# Antibody Fv designs against a Breznakia Pin-like recombinase

Target, a DNA invertase Pin-like site-specific DNA recombinase from Breznakia: MTKIKFIAVYTHEGNGTNHLTDHEDCYAFLGAYELKYGTKNYAEKDIESEEKPQLLDLQYDMRDGLVSLVVVSELSRLATTKTELKNYLNIFKENNIGLVSLKEKIEIDFEDSIKQ

Starting Fv: VH: QVQLVQSGAEVKKPGASVKVSCKASGYTFTSSDITWVRQAPGQGLEWMGWILPDYGLANYAQRLQGRVTMTTDTSTSTAYMELRSLRSDDTAVYYCARIGPSPNDKNSDYFDPWGQGTLVTVSS VL: DIQMTQSPSSLSASVGDRVTITCRASQSISNYLNWYQQKPGKAPKLLISAASSLQSGVPSRFSGSGSGTDFTLTISSLQPDDFATYYCQQKNVDSDTFGQGTKLEIK

This is the structural model for those sequences.
Amino acid sequence: MTKIKFIAVYTHEGNGTNHLTDHEDCYAFLGAYELKYGTKNYAEKDIESEEKPQLLDLQYDMRDGLVSLVVVSELSRLATTKTELKNYLNIFKENNIGLVSLKEKIEIDFEDSIKQ
Amino acid sequence: QVQLVQSGAEVKKPGASVKVSCKASGYTFTSSDITWVRQAPGQGLEWMGWILPDYGLANYAQRLQGRVTMTTDTSTSTAYMELRSLRSDDTAVYYCARIGPSPNDKNSDYFDPWGQGTLVTVSS
Amino acid sequence: DIQMTQSPSSLSASVGDRVTITCRASQSISNYLNWYQQKPGKAPKLLISAASSLQSGVPSRFSGSGSGTDFTLTISSLQPDDFATYYCQQKNVDSDTFGQGTKLEIK
Repeated sequence: MTKIKFIAVYTHEGNGTNHLTDHEDCYAFLGAYELKYGTKNYAEKDIESEEKPQLLDLQYDMRDGLVSLVVVSELSRLATTKTELKNYLNIFKENNIGLVSLKEKIEIDFEDSIKQ
Repeated sequence: QVQLVQSGAEVKKPGASVKVSCKASGYTFTSSDITWVRQAPGQGLEWMGWILPDYGLANYAQRLQGRVTMTTDTSTSTAYMELRSLRSDDTAVYYCARIGPSPNDKNSDYFDPWGQGTLVTVSS
Repeated sequence: DIQMTQSPSSLSASVGDRVTITCRASQSISNYLNWYQQKPGKAPKLLISAASSLQSGVPSRFSGSGSGTDFTLTISSLQPDDFATYYCQQKNVDSDTFGQGTKLEIK
């Protein structure tokens, strides 16, 4: 049975500077794709905490095959180190999940991932 | 022995482009990432960007965004850095370096080894 | 990008002196900081990774300490081979920036 997949938008929306624009920037990028494919927003509220409960929830949904694409405003939302980033890149590759990161202008498998 | 060997020195005019190569040997090319660093005469080290060969993903220093492209050719174990719209202040020695994880801390990495450097001179 | 500030910019010292070089990050970088040594005409050489981990083949007179924003490289008893320029480097997924360097010269 084909699961219905959605676009995951992962944002930092805590009380820090510039974090309030993640949501706006990511959804402005998506435009009409939001309506066509559906989205789920994973918004971290306490960005100073080492706990990332929304990121953990996103990981569970990725393992469950529910996610077609991850959209972030910048790579540092996902990872502090290149090793951490590569762990996510492996998960994306193994699960056919695309990546968009706005600051770096990164688009990996963007349109291909959401059409599946 | 892990080794990075870079292409030879180049002289360019303002407005031109340069593409420096960095051939790796002695390790599985896709198992380590590559970074590029430049050093203008008498100046400090300036990080330019890194590339993850296994993913084709590159990230560039903000100052250079839009002028630099980093690529790899896994069939020849070679990394490339192209800098466009050259200016006289782009005159520098350009280094590639392997990014390796620390043996004792997988969340830490460092640049080792480095290539021998490639002098690029931009003059009118 | 994270800014790295080294202090001092240059230093004159004698063989046998204890030398301390500091590096400050504009925001916390945990222990993700490296130290490099560079001699004229050569590529930099890694001395210390992860703030305090001494690399193989580096003399034990070199040590590193610190975490967060403030880091120190110490040479406990300066030798003639130690006259060089030293760079700290922060490690982050966004950037791998270097300090401006500290030139260590013979007095």

The target site combines hydrophobic residues (Leu75, Leu85, Leu89, Ile106), a loop from Ala79 to Thr81, and a helix bearing the positively charged Lys82 and Lys86. Binder residues are labelled VH or VL, and unlabelled residues belong to the target. Numbering is sequential along each chain. All structures and binding outcomes here are computed, and none is measured.

## CDR-L3 and the target loop

VL N92Y likely makes the binder neither tighter nor looser in prediction than the starting Fv, our initial running best. VL Asn92 only grazes Thr80 and Lys82, while the tyrosine rests against Thr80. Nearby, VL Asp94 gains a salt bridge to Lys103. The added contacts bring no clear benefit, and the edit is not kept.

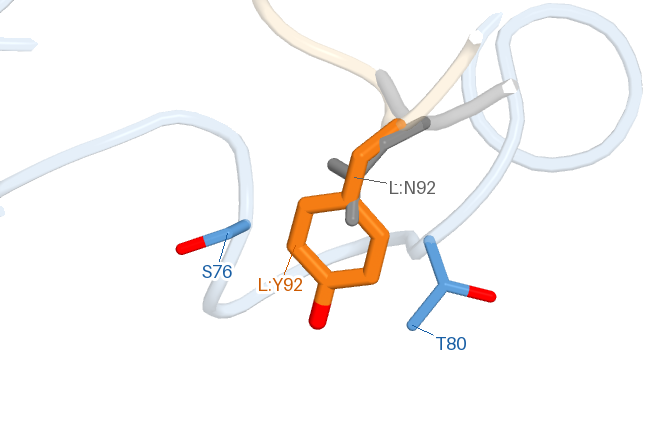
VL N92Y beside Ser76 and Thr80, with the old side chain in gray, the new one in orange and target residues in blue. Throughout, dashed lines are the polar contacts of just the one model drawn; a bond that most other predictions lack is treated as absent in the text.

Think of VL V93N as a large downgrade to predicted binding. VL Val93 nestles among Leu75, Ser76, Leu85 and the target loop, and its backbone hydrogen-bonds to that of Thr80. With asparagine, the Fv cannot be placed reliably on the target. Burying a polar amide in this partly hydrophobic niche is probably costly, and valine stays.

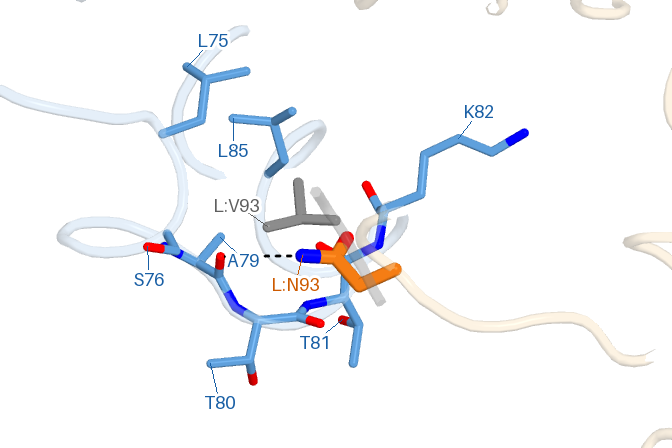
VL V93N with Leu75, Leu85 and the loop around Thr80.

When introduced into this binder, VL V93P impairs predicted binding to the target. Proline still touches Leu75 and the loop, but loses Ser76, Leu85 and the backbone hydrogen bond to Thr80. Its lack of a backbone NH plausibly explains the missing bond. The edit is dropped.

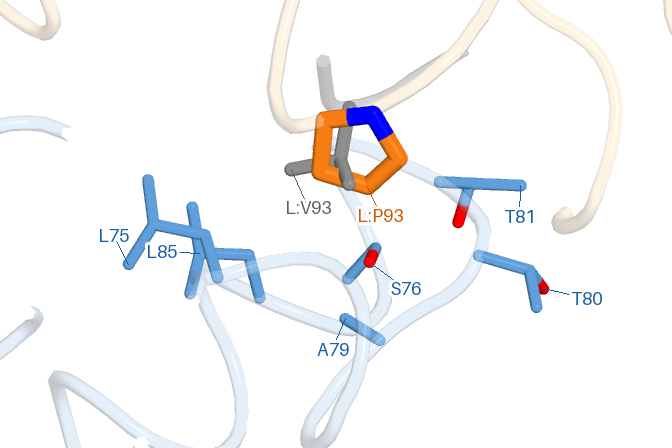
VL V93P with Leu75, Ser76, Thr80 and Leu85.

## CDR-H2 and the patch around Leu89

VH Y55Q likely leaves predicted binding neither tighter nor looser than in the running best. VH Tyr55 lies against Lys86, Leu89 and Asn90 and hydrogen-bonds to Asn90. Glutamine retains only Lys86 and Leu89, which suggests that the Asn90 bond contributes little. The running best is unchanged.

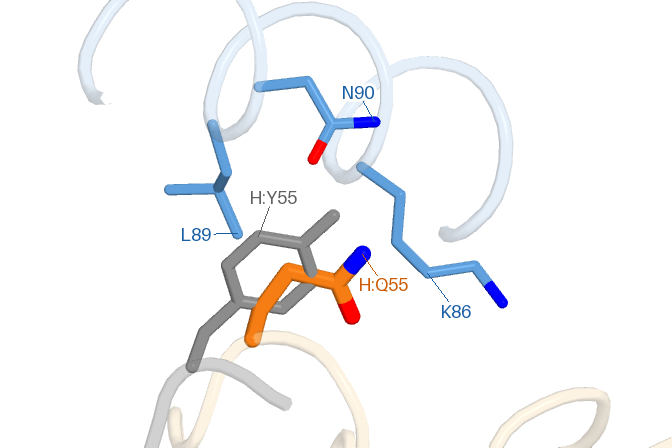
VH Y55Q beside Lys86, Leu89 and Asn90.

Think of VH L57Y as a severe downgrade to modelled binding. VH Leu57 sits on Leu89 and Ile106, whereas the tyrosine design yields no trustworthy complex and is discarded. A rigid ring with a polar tip may fit this patch poorly, though there are no new contacts to confirm it.

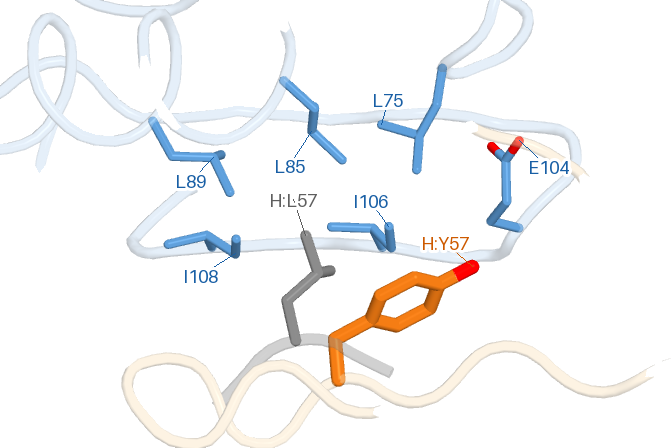
VH L57Y with Leu75, Leu89, Ile106 and neighbouring target residues.

Introduced at the same position, VH L57M improves predicted binding. Methionine keeps Leu89 and Ile106 and also reaches Leu75 and Ile108. Its flexible, unbranched chain probably follows the hydrophobic surface in a way a ring cannot. This design becomes the running best.

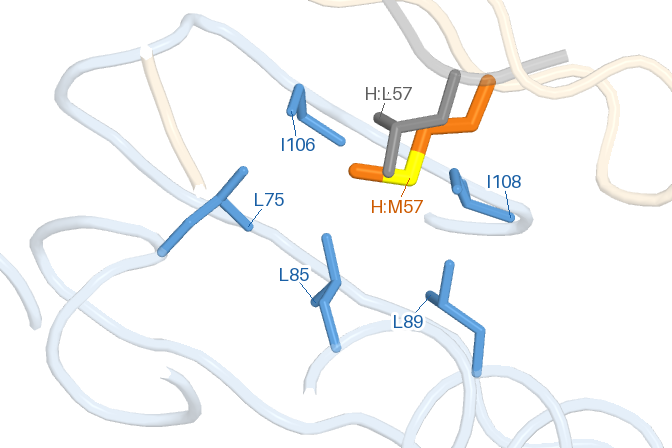
VH L57M among Leu75, Leu85, Leu89, Ile106 and Ile108.

## The Lys82 helix and its flanks

VH W50L + VH L52M + VL V93L likely makes a much looser binder than the running best, as modelled. VH Trp50 lies against Lys82 and Leu85, but leucine there has no lasting contact, and VH Ile99 also loses Lys82. VH Met52 adds Lys86 to its predecessor's Lys82 contact. VL Leu93 retains most of the valine's packing but loses Ser76 and the Thr80 backbone bond. Any of these losses could matter, and none of the edits is kept.

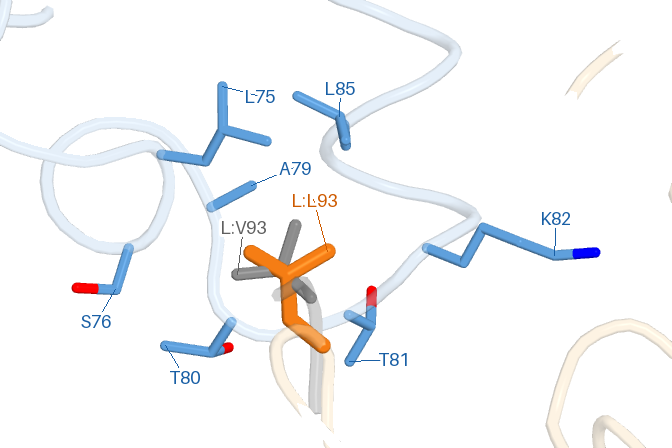
VL V93L with Leu75, Thr80, Thr81 and Leu85.

Think of VH D54N + VH N59Q + VH D109E as a large downgrade to computed binding. VH Asn54 still hydrogen-bonds to Lys93 but lacks the aspartate's salt bridge. VH Gln59 only brushes Leu75 and Glu104, where the asparagine rested on Glu104. VH Glu109 exchanges a salt bridge to Lys82 for packing on that lysine and hydrogen bonds to Thr83. The lost charge pairs may contribute, but the effects cannot be separated, and the design is set aside.

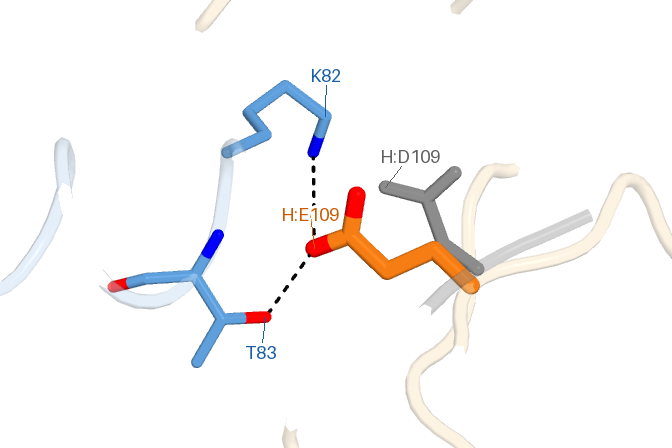
VH D109E beside Lys82 and Thr83.

When introduced together, VL N92H + VL V93F + VL D94G impairs predicted binding. VL His92 makes fuller contact with Thr80. VL Phe93 keeps the backbone bond but loses the valine's packing, perhaps because the ring is too large for the niche. VL Gly94 removes a negative charge near Glu74 and Glu104, along with a salt bridge to Lys103. The bridge from VH Asp109 to Lys82 also disappears. The running best stands.

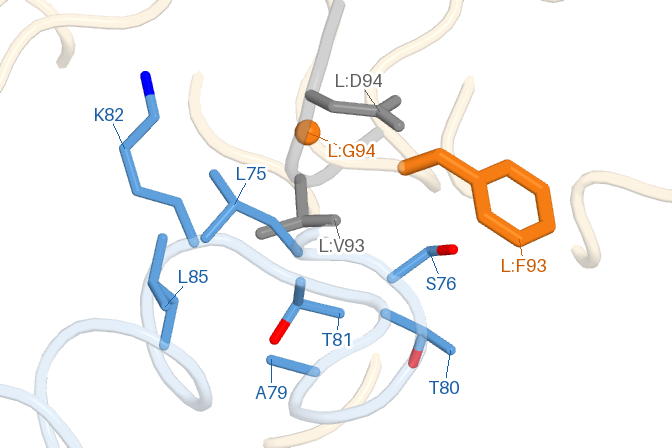
VL V93F + VL D94G with Leu75, Ser76, Thr80 and Lys82.

VH D33G + VH Y55T + VL N92S likely loosens predicted binding relative to the running best. Glycine removes the salt bridges from VH Asp33 to Lys82 and Lys86, and VH Thr55 reaches only Leu89, where tyrosine stretched from Lys86 to Lys93. VL Ser92 gains a backbone hydrogen bond with Lys82, and VH Asp54 pairs with Lys86. These gains apparently fail to compensate, and the edits are dropped.

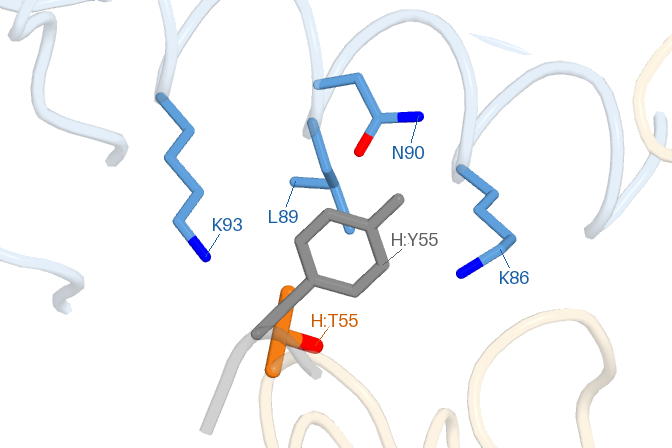
VH Y55T with Lys86, Leu89, Asn90 and Lys93.

Think of VH K106G as a downgrade to modelled binding. In CDR-H3, VH Lys106 makes a backbone hydrogen bond with Thr83, while glycine merely skims Thr81 and Thr83. Since the lost bond involves backbone, extra loop flexibility is a plausible cause. Lysine stays.

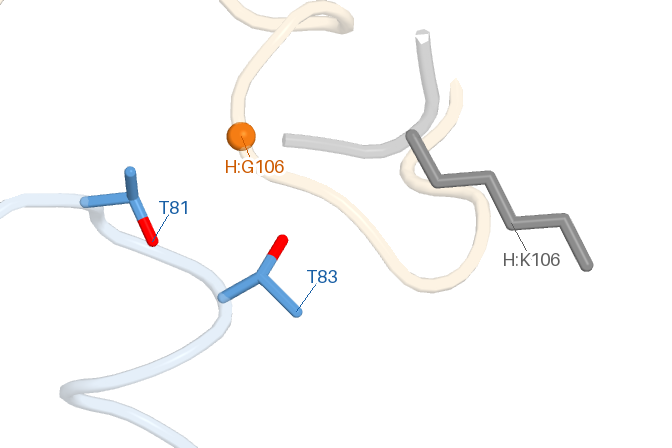
VH K106G near Thr81 and Thr83, with the old binder laid onto the new pose.

## The polar rim and neighbouring core

When introduced into this binder, VH D54K + VL K91T improves predicted binding. VH Asp54 gives up its salt bridge and backbone bond with Lys93, and the lysine only grazes Asn90 and Lys93. VL position 91 has no stable target contact before or after. VH Asp109 and VL Asn92 gain backbone-mediated hydrogen bonds with Lys82, while VH Met57 loses Leu75.

The edited residues' own contacts do not explain the gain. VL Lys91 lies near Lys82 in the starting model, so relief of repulsion is possible, but neither edit is tested alone. Both carry forward into the running best.

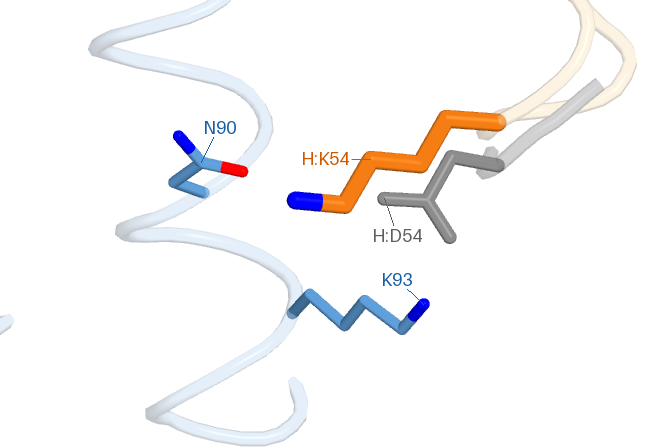
VH D54K beside Asn90 and Lys93.

VH Y55F + VH D109E + VL D94A likely makes a tighter binder than the running best, as computed. VH Phe55 keeps the packing on Lys86, Leu89 and Asn90 without the tyrosine's hydrogen bonds. VH Glu109 preserves the aspartate's hold on Lys82 and adds hydrogen bonds to Thr83. Unlike in the earlier design containing VH D109E, the salt bridge survives.

VL Ala94 loses a hydrogen bond to Ser76 but removes an acid near Glu74 and Glu104, probably easing repulsion. VH Met57 also picks up Leu75 and Leu85. No single edit can take the credit, and all three are kept.

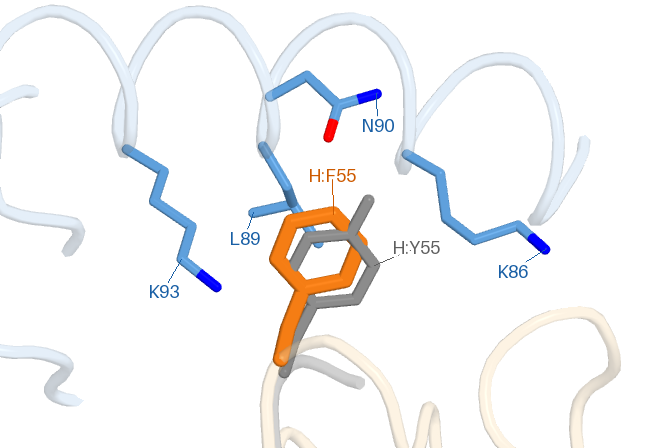
VH Y55F with Lys86, Leu89, Asn90 and Lys93.

Think of VH M57L as a neutral edit for predicted binding. Restoring leucine retains Leu89 and Ile106 but gives up Leu75, Leu85 and Ile108. Methionine's earlier advantage therefore seems to depend on the surrounding design, and wider contact alone does not explain it. The running best keeps methionine.

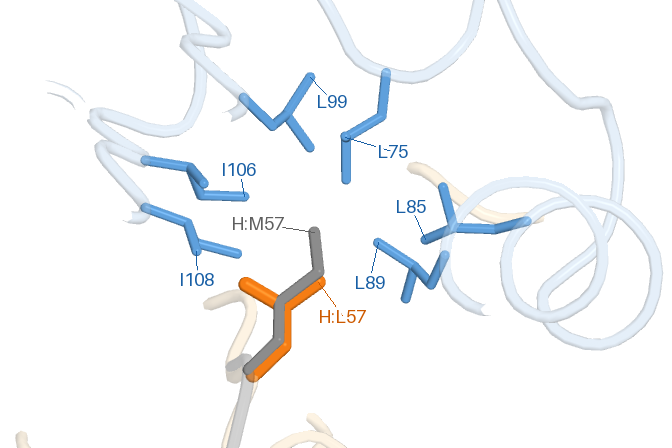
VH M57L among Leu75, Leu85, Leu89, Ile106 and Ile108.

When introduced into this binder, VH D33T + VH I99M + VH P101F greatly impairs predicted binding. Beforehand, VH Asp33 in CDR-H1 pairs with Lys86. In CDR-H3, VH Ile99 rests on Lys82 and VH Pro101 has no persistent target contact. The edited Fv has no reliable placement and is discarded. A lost charge pair, crowding or an altered loop shape could each be responsible.

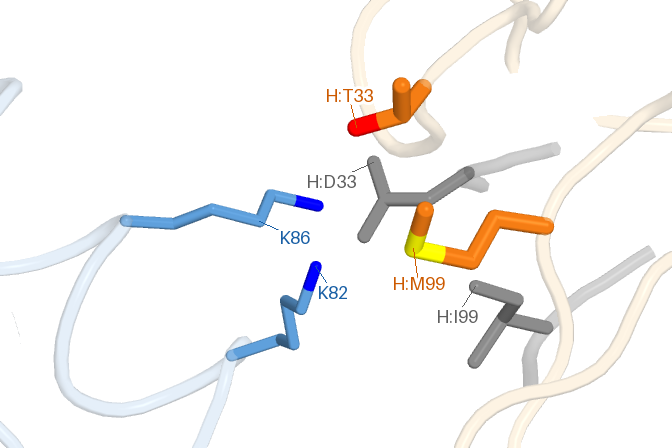
VH D33T + VH I99M beside Lys82 and Lys86.

## The whole interface

The overall best design carries VH D54K + Y55F + L57M + D109E and VL K91T + D94A. It is predicted to bind far better than the starting Fv, and its interface is modelled with confidence.

Its sequence: VH: QVQLVQSGAEVKKPGASVKVSCKASGYTFTSSDITWVRQAPGQGLEWMGWILPKFGMANYAQRLQGRVTMTTDTSTSTAYMELRSLRSDDTAVYYCARIGPSPNDKNSEYFDPWGQGTLVTVSS VL: DIQMTQSPSSLSASVGDRVTITCRASQSISNYLNWYQQKPGKAPKLLISAASSLQSGVPSRFSGSGSGTDFTLTISSLQPDDFATYYCQQTNVASDTFGQGTKLEIK

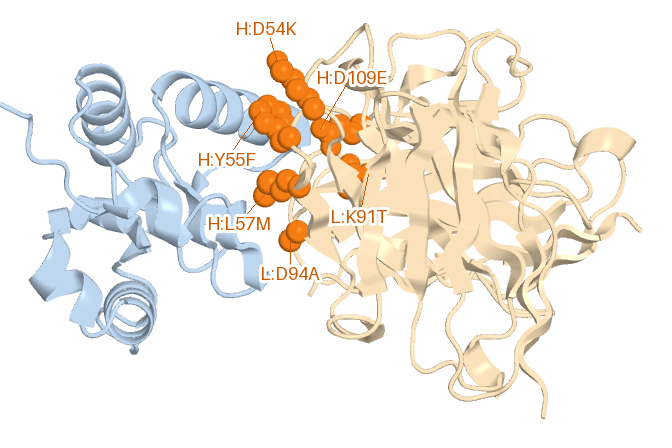
The whole final complex, with the target in pale blue, the binder in pale orange and side chains that differ from the start as orange spheres.

The predictions favor acidic partners for the central lysines: VH Glu109 and VL Asp96 for Lys82, and VH Asp33 for Lys86. VH Trp50, VH Ile99 and VH Leu52 pack around these lysines. Designs replacing VH Asp33 or VH Trp50 fare worse, although always alongside other edits.

At the target loop, they favor compact, nonpolar VL Val93, which combines packing with a backbone bond to Thr80. The Leu89 patch suits methionine or leucine at VH 57, and accepts phenylalanine, tyrosine or glutamine at VH 55. Small, uncharged residues at VL 91 and VL 94 and lysine at VH 54 accompany predicted gains, but only as parts of combined edits.

The predictions argue against asparagine or proline at VL 93, and probably against bulkier residues there too. They also advise against tyrosine at VH 57, glycine at VH 106, and combinations that strip the acidic partners from Lys82 and Lys86.